What a Small Binder Needs to Hold Salicylate Hydroxylase

The target is salicylate hydroxylase from Bacillus subtilis, possibly one domain of it: MFLGIKEQHQAIEDAIALAEELQKHADHETALLAYYKRRAPRALKVQNLSSEIVRRRLKGEPGAEELIGECYAVLREGY
The starting binder, a 69-residue minibinder: PSIALPLRALRASLGRMRERTDRVFDSLPDVDKEFVRHANRRNDHADRALAPAIARYDREERAARRAAQ

Predicted structure:
């Protein structure tokens, strides 16, 4: 269920960031660029952790639980 | 291209994701429950932020259609 919870958090963060940037900028193209710059590094970090968690579980390798904890620590940070 | 349409789609997607996690909430480990609760609190913020943005772009898109006639 970790992946579903992570997806929910990512969508919520996208919604908040997009709405806030659209309200800051009269020009929506500028707002979309600001939204992308704000969200992309964080979203990529979470996605890379999630991909490695899945890879380790599929291959029977250790460490997936520690990576889940790291991903949750990222998600817990303020946005 | 419409901005309001993808914003409404995003809002609907948040609702579907919440329904999905609500269905399984009681079966989750305690740490997962903590993160679903955290997400639900932030979802209320997202809904409050999305509503005025959607309303703004609905107005602007209607105005743009009128100007093009």
Every structure and every binding outcome described here is computed by a model, and none has been measured.

What happens when two neighbouring positions on the binder's second helix are enlarged together, with V36L and A39Y? The mutant is expected to reduce affinity greatly, so the starting design remains the parent sequence. There, V36 rests against the target's I5, and A39 lies against the target's Q8 and H9. With both substitutions in place, the model no longer settles on a trustworthy way for the binder to sit. Both new side chains are larger, so crowding is a likely reason, but the pair cannot show which one matters more.

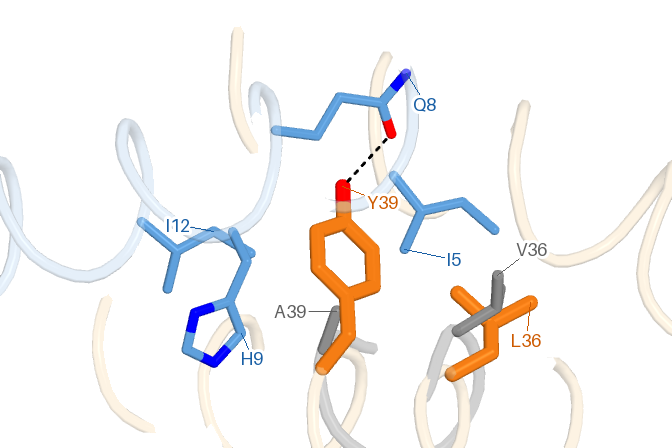
Close-up of V36L and A39Y, with the old side chains in gray, the new ones in orange, and the target's I5, Q8, H9 and I12 in blue. Each close-up shows one of several predicted models, with close polar atoms joined by dashes; the description keeps to bonds found in a majority of the models.

What if A39 becomes leucine instead, and its neighbour changes too, as H38R with A39L? Affinity is again expected to fall by a large margin, and the parent sequence is unchanged. Before the change, H38 touches the target's H9, while A39 touches Q8 and H9. Afterwards, no dependable placement is predicted. Arginine brings a longer, charged side chain and leucine a bulkier one, so either could disturb this close contact. The two are not separated here.

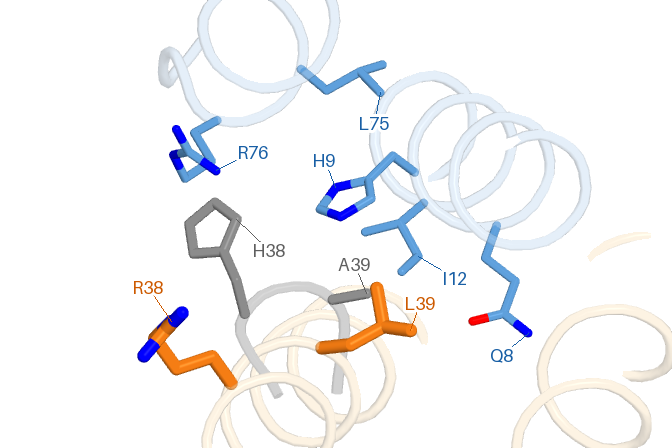
Close-up of H38R and A39L, with the target's Q8, H9, I12, L75 and R76.

Can the same stretch of helix take smaller or more polar side chains, as in F35D with H38S? This mutant, too, is expected to reduce affinity strongly, and it is set aside. In the parent sequence, F35 lies against the target's Y72 and R76, and its backbone hydrogen-bonds to the target's H9. H38 adds contact with H9. The model finds no reliable pose for the mutant. A plausible reason is that aspartate and serine cannot replace the lost aromatic surface, though the share of each substitution is unknown.

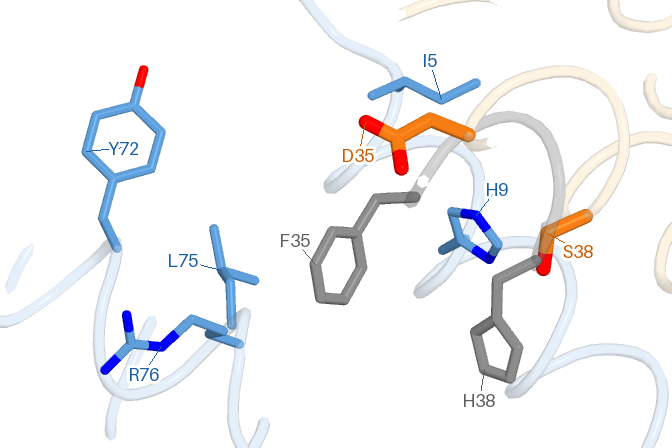
Close-up of F35D and H38S, with the target's I5, H9, Y72, L75 and R76.

How does the interface respond to a reversed charge beside a changed hydrophobic residue, with E34R and F35L? A large loss of affinity is expected, and the parent sequence stays as it was. E34 had formed a salt bridge with the target's R76, next to F35's contacts with Y72 and R76. The mutant has no confidently predicted placement. Arginine at position 34 would set positive charge near positive charge, which probably hurts, but F35L changed at the same time and cannot be cleared.

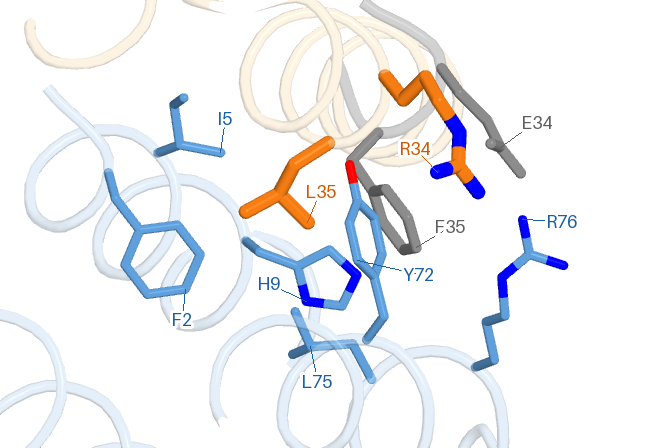
Close-up of E34R and F35L, with the target's F2, I5, H9, Y72, L75 and R76.

Suppose only one residue changes: H38W. What does a large aromatic side chain do there? It is expected to reduce affinity, so H38 is kept. This time the pose holds, and W38 gains ground, touching the target's L75 and R76 as well as H9. F35 also picks up contacts with I5 and H9. Yet the salt bridge from E34 to R76 disappears, as do F35's backbone hydrogen bond to H9 and A39's contact with Q8. Tryptophan's bulk may cost the neighbours more than its own contacts return.

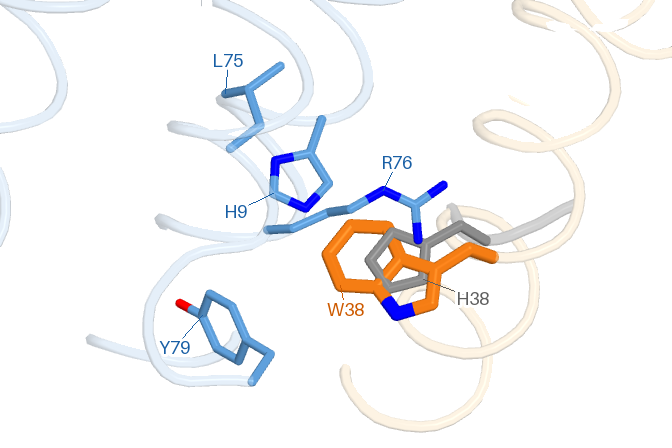
Close-up of H38W, with the target's H9, L75, R76 and Y79.

On the first helix, R20 has no steady contact with the target. Does its charge matter, then, if the substitution is R20E? The mutant is expected to enhance affinity, and it becomes the new parent sequence. E20 makes no steady contact either. Elsewhere, F35 gains contacts with the target's I5, H9 and L75, while its backbone hydrogen bond to H9, the E34 salt bridge with R76 and the touch of L14 on A11 are lost. These mixed shifts do not explain the gain.

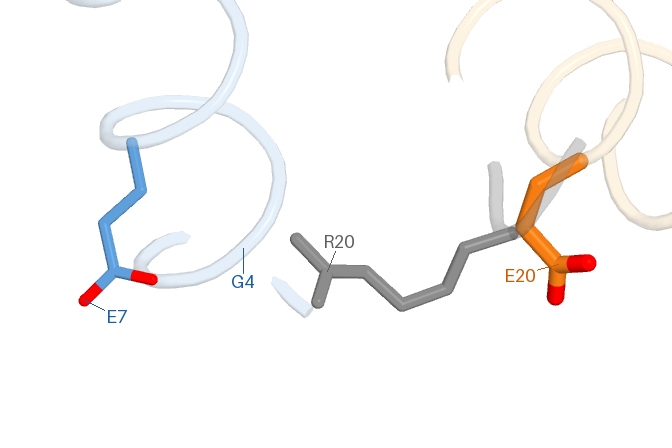
Close-up of R20E, with the target's G4 and E7.

With E20 now in the parent sequence, what follows from changing two distant points of helix 2, H38Y and A53D? Affinity is expected to drop sharply, and neither substitution is carried forward. H38 now hydrogen-bonds to the target's H9 and lies against R76, while A53 makes only slight contact with Q23. The mutant has no pose the model can stand behind. Tyrosine is larger than histidine and aspartate adds a charge, but the pair leaves open which one does the damage.

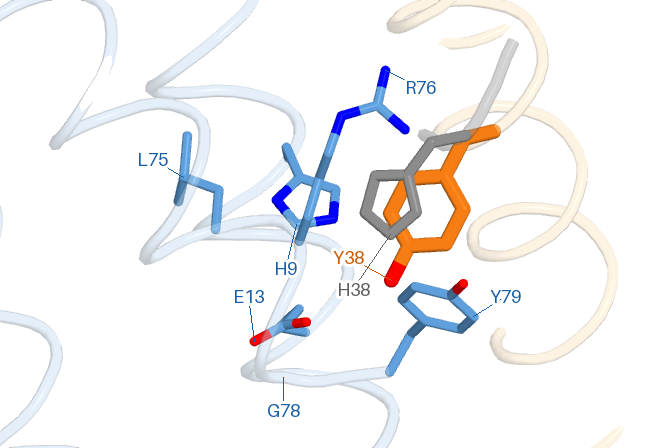
Close-up of H38Y and A53D, with the target's H9, E13, L75, R76, G78 and Y79.

Further along the same helix sits R56. Can an uncharged side chain of fair length take its place, as R56M? This is expected to reduce affinity, and R56 stays. The arginine side chain hydrogen-bonds to the backbone of the target's L22, H25 and A26. Methionine touches only Q23, and it cannot replace those polar links, which is the likely reason for the loss. A new contact between A53 and Q23 does not make up for it, and the binder's R42 trades the target's I16 for Y79.

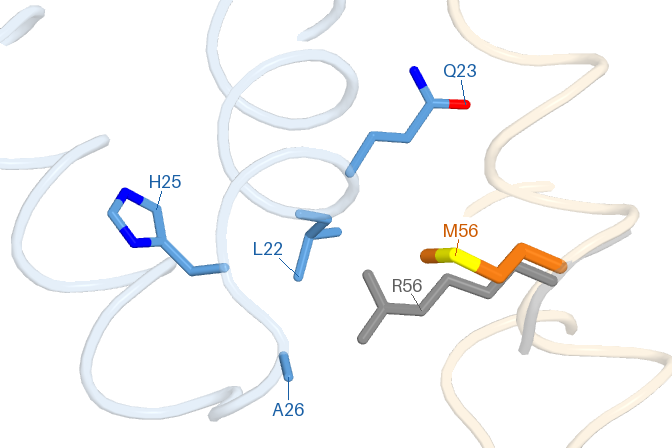
Close-up of R56M, with the target's L22, Q23, H25 and A26.

What if D32 turns positive while F35 loses its ring, through D32R and F35I? The predicted loss of affinity is large, and the parent sequence does not move. D32 had touched the target's I5 and hydrogen-bonded to Y72. F35 had lain against I5, H9, Y72, L75 and R76. No convincing pose remains. Changing a short negative side chain to a long positive one is a drastic step and may be the main problem, but the pair does not prove it.

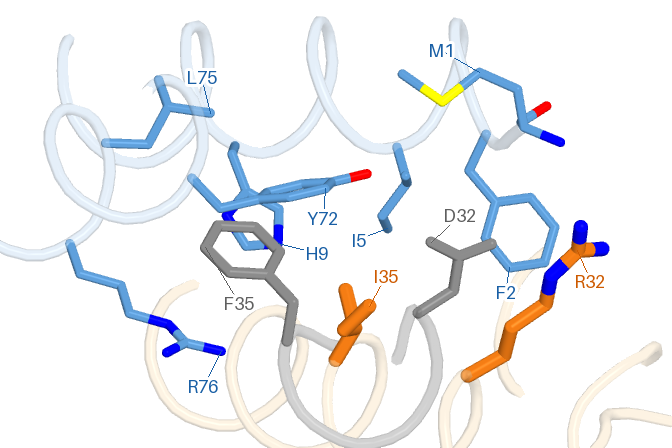
Close-up of D32R and F35I, with the target's M1, F2, I5, H9, Y72, L75 and R76.

Does position 35 need an aromatic ring at all? F35M puts the question by itself. Affinity is expected to stay about the same, so the parent sequence keeps its phenylalanine. M35 still touches the target's H9, Y72, L75 and R76, gives up I5, and gains a backbone hydrogen bond to H9. Around it, H38 loses its contacts with H9 and R76, while L14 gains A11. Methionine is also hydrophobic and fairly large, which may be enough here.

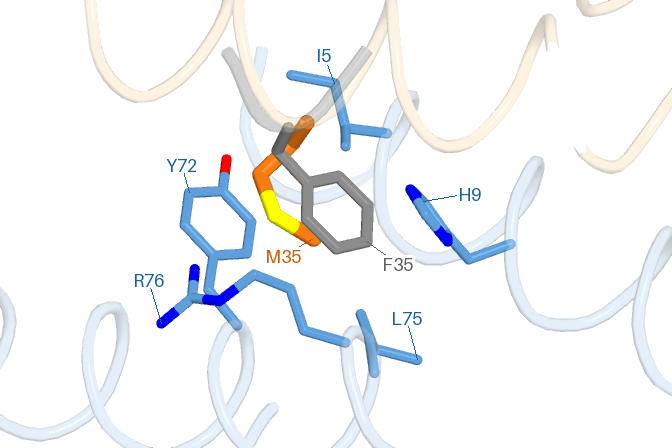
Close-up of F35M, with the target's I5, H9, Y72, L75 and R76.

Back on the first helix, M17 touches the target. What does a much larger side chain do there, as M17W? The mutant is expected to reduce affinity, and M17 is retained. Methionine had reached the target's Q8, A11 and I12; tryptophan keeps Q8 and I12 but loses A11. The binder's R42, on the other helix, also loses the target's I16. The rigid bulk of tryptophan may simply fit this spot less well.

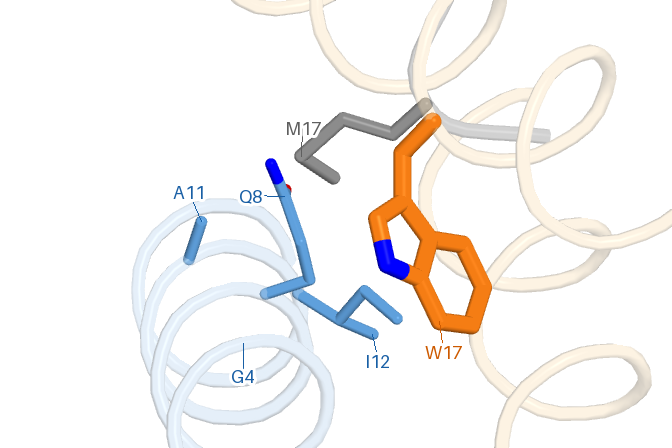
Close-up of M17W, with the target's G4, Q8, A11 and I12.

What if two residues in the middle of helix 2 both become lysine, R42K and H45K? Together they are expected to enhance affinity, and both pass into the new parent sequence. K42 keeps the salt bridge with the target's E13 and the hydrogen bond to H9, even though the target's own R42, of like charge, is close by. It loses I16 and gains Y79. K45 still touches I16, and adds contact with Y79 and a hydrogen bond to that residue's backbone. These new links to Y79 may help, but the gain belongs to the pair, not to either lysine.

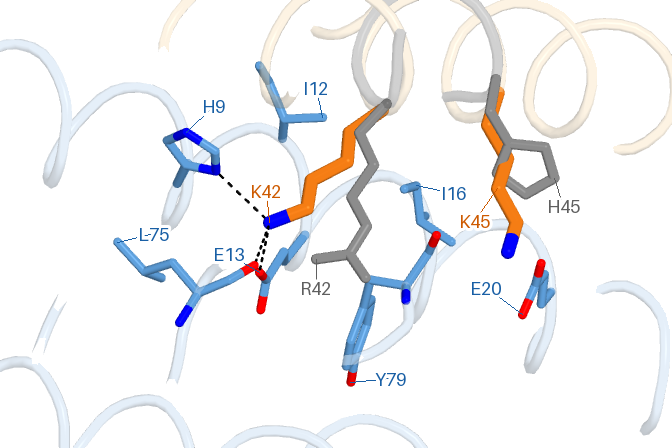
Close-up of R42K and H45K, with the target's H9, I12, E13, I16, E20, L75 and Y79.

Starting now from the sequence with E20, K42 and K45, does trimming T21 on helix 1 change anything, as T21S? Affinity is expected to hold steady, and threonine stays. T21 makes only a faint contact with the target's Q8, and serine makes the same one. The two side chains are both small and polar, so a near tie is unsurprising.

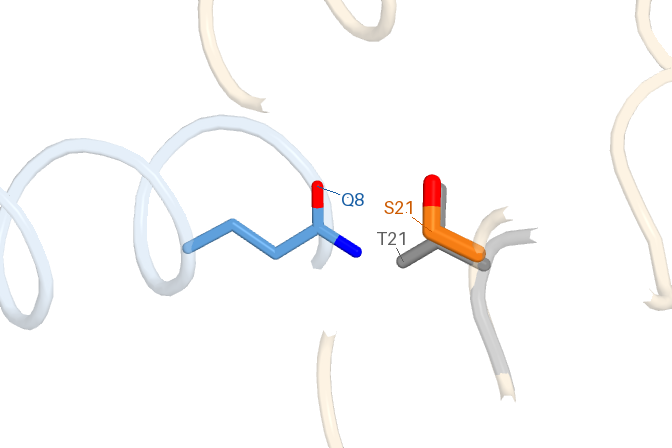
Close-up of T21S, with the target's Q8.

A46 faces the target near the middle of helix 2. What does a negative charge do there, as A46D? It is expected to reduce affinity greatly, and alanine remains. A46 lightly touches the target's I12, A15 and I16, all hydrophobic. Once aspartate is present, the predicted placement can no longer be trusted. A charge pressed against such a greasy patch is a likely cause.

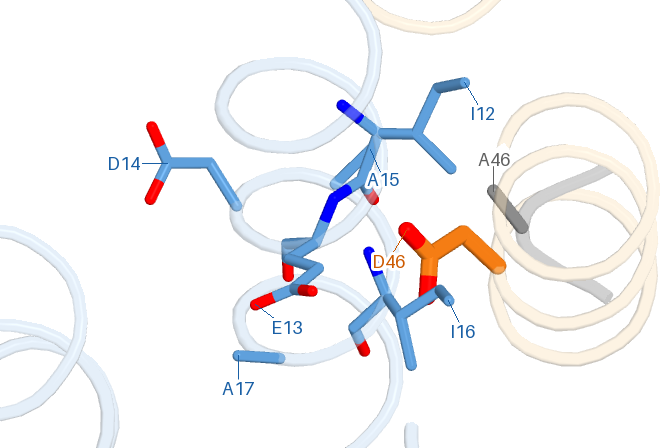
Close-up of A46D, with the variant laid onto the earlier design's pose and the target's I12, E13, D14, A15, I16 and A17 drawn.

Position 35 again: can it shrink as far as valine, F35V? Little change in affinity is expected, and phenylalanine stays in the parent sequence. V35 keeps the backbone hydrogen bond to the target's H9 and the contact with Y72. It loses R76 but touches I5 and H9. D32 also regains a hydrogen bond to Y72. A smaller hydrophobic side chain seems to serve about as well.

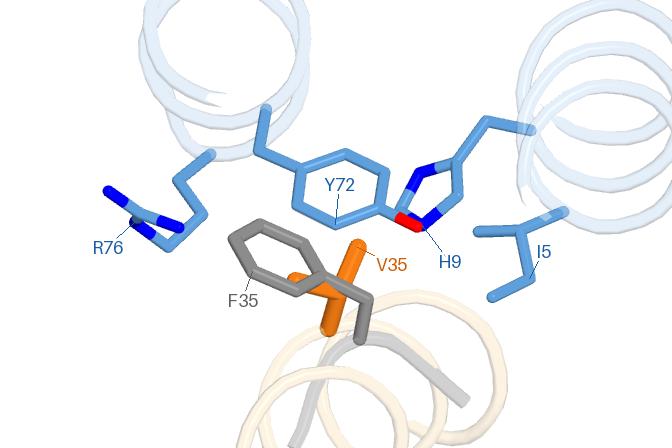
Close-up of F35V, with the target's I5, H9, Y72 and R76.

What if A39 alone is replaced by a long, charged residue, A39R? The mutant is expected to reduce affinity by a wide margin, so alanine is kept. Counting contacts would suggest otherwise: A39 touches only the target's H9, while R39 reaches I5, Q8, H9 and I12 and hydrogen-bonds to Q8 and to the backbone of I5. But F35's backbone hydrogen bond to H9 is lost, and so is K42's hydrogen bond to H9. Arginine's size may force a poorer fit in this close space.

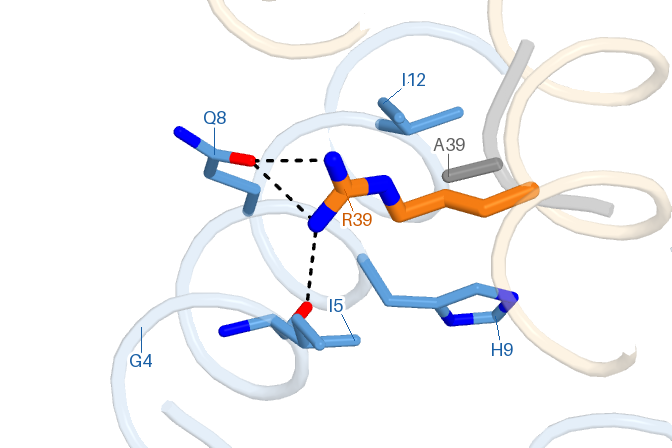
Close-up of A39R, with the target's G4, I5, Q8, H9 and I12.

And if one position on each helix changes at once, M17Q with F35M? Affinity is expected to be about the same, and the parent sequence stands. Q17 keeps the target's Q8 but drops I12. M35 keeps the backbone hydrogen bond to H9 along with Y72 and R76, and adds contact with H9 and L75. The salt bridge from E34 to R76 is lost, while L14 gains A11. Losses and gains may roughly cancel, though the pair cannot show how each substitution counts.

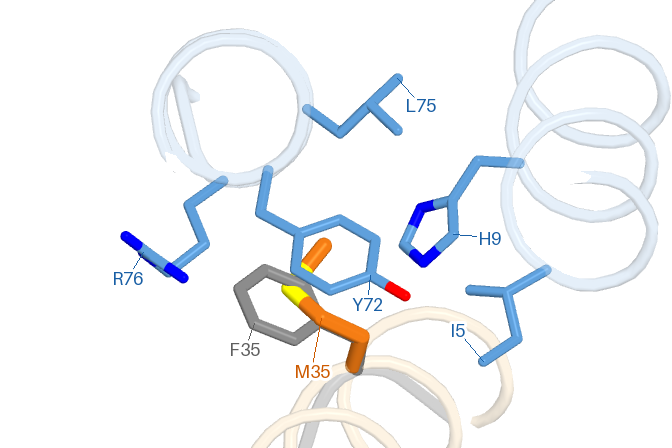
Close-up of F35M from the mutant that also carries M17Q, with the target's I5, H9, Y72, L75 and R76.

The best design overall is therefore the starting binder with R20E, R42K and H45K: PSIALPLRALRASLGRMREETDRVFDSLPDVDKEFVRHANRKNDKADRALAPAIARYDREERAARRAAQ

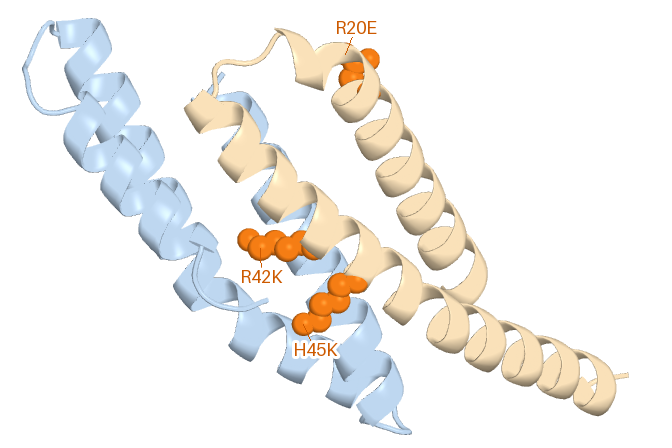
The whole final complex, with the target in pale blue, the binder in pale orange, and the side chains that differ from the start shown as orange spheres.

It is predicted to bind far better than the starting design, though whether it binds at all is unknown. What, then, does this target seem to want?

The predictions favor small residues where helix 2 runs closest to the target. A39 is the clearest case: arginine alone is expected to be very costly, and tyrosine and leucine both appeared in failing pairs. A46 should stay small and uncharged. V36 and A53 were changed only within pairs, so caution there is reasonable but unproven.

Position 35 favors a hydrophobic side chain, not strictly an aromatic one, since methionine and valine are predicted to do about as well as phenylalanine. Aspartate, leucine and isoleucine were seen only in failing pairs, so none can be judged alone. At position 38, histidine is the safest choice: tryptophan is expected to weaken binding, and arginine, serine and tyrosine all came in pairs that failed.

Charge should suit its surroundings. Negative residues at 32 and 34 sit near the target's Y72 and R76, and both charge reversals came in failing pairs. The E34 salt bridge looks useful but not essential, as it is absent from some predictions that fare well. Lysines at 42 and 45, near the target's E13 and Y79, are favored as a pair. R56 is worth keeping for its side chain's hydrogen bonds to the target's backbone. E20 is favored too, for reasons the contacts do not reveal.

On helix 1, position 17 favors a side chain less bulky than tryptophan, and position 21 accepts threonine or serine equally. I3, L7, L10 and L14, with L50 and Y57 on helix 2, supply mostly hydrophobic contacts. They were never varied, so keeping them is the cautious choice, not a tested rule. Above all, the predictions warn against bulk or charge forced into tight spots, even when it brings more contacts.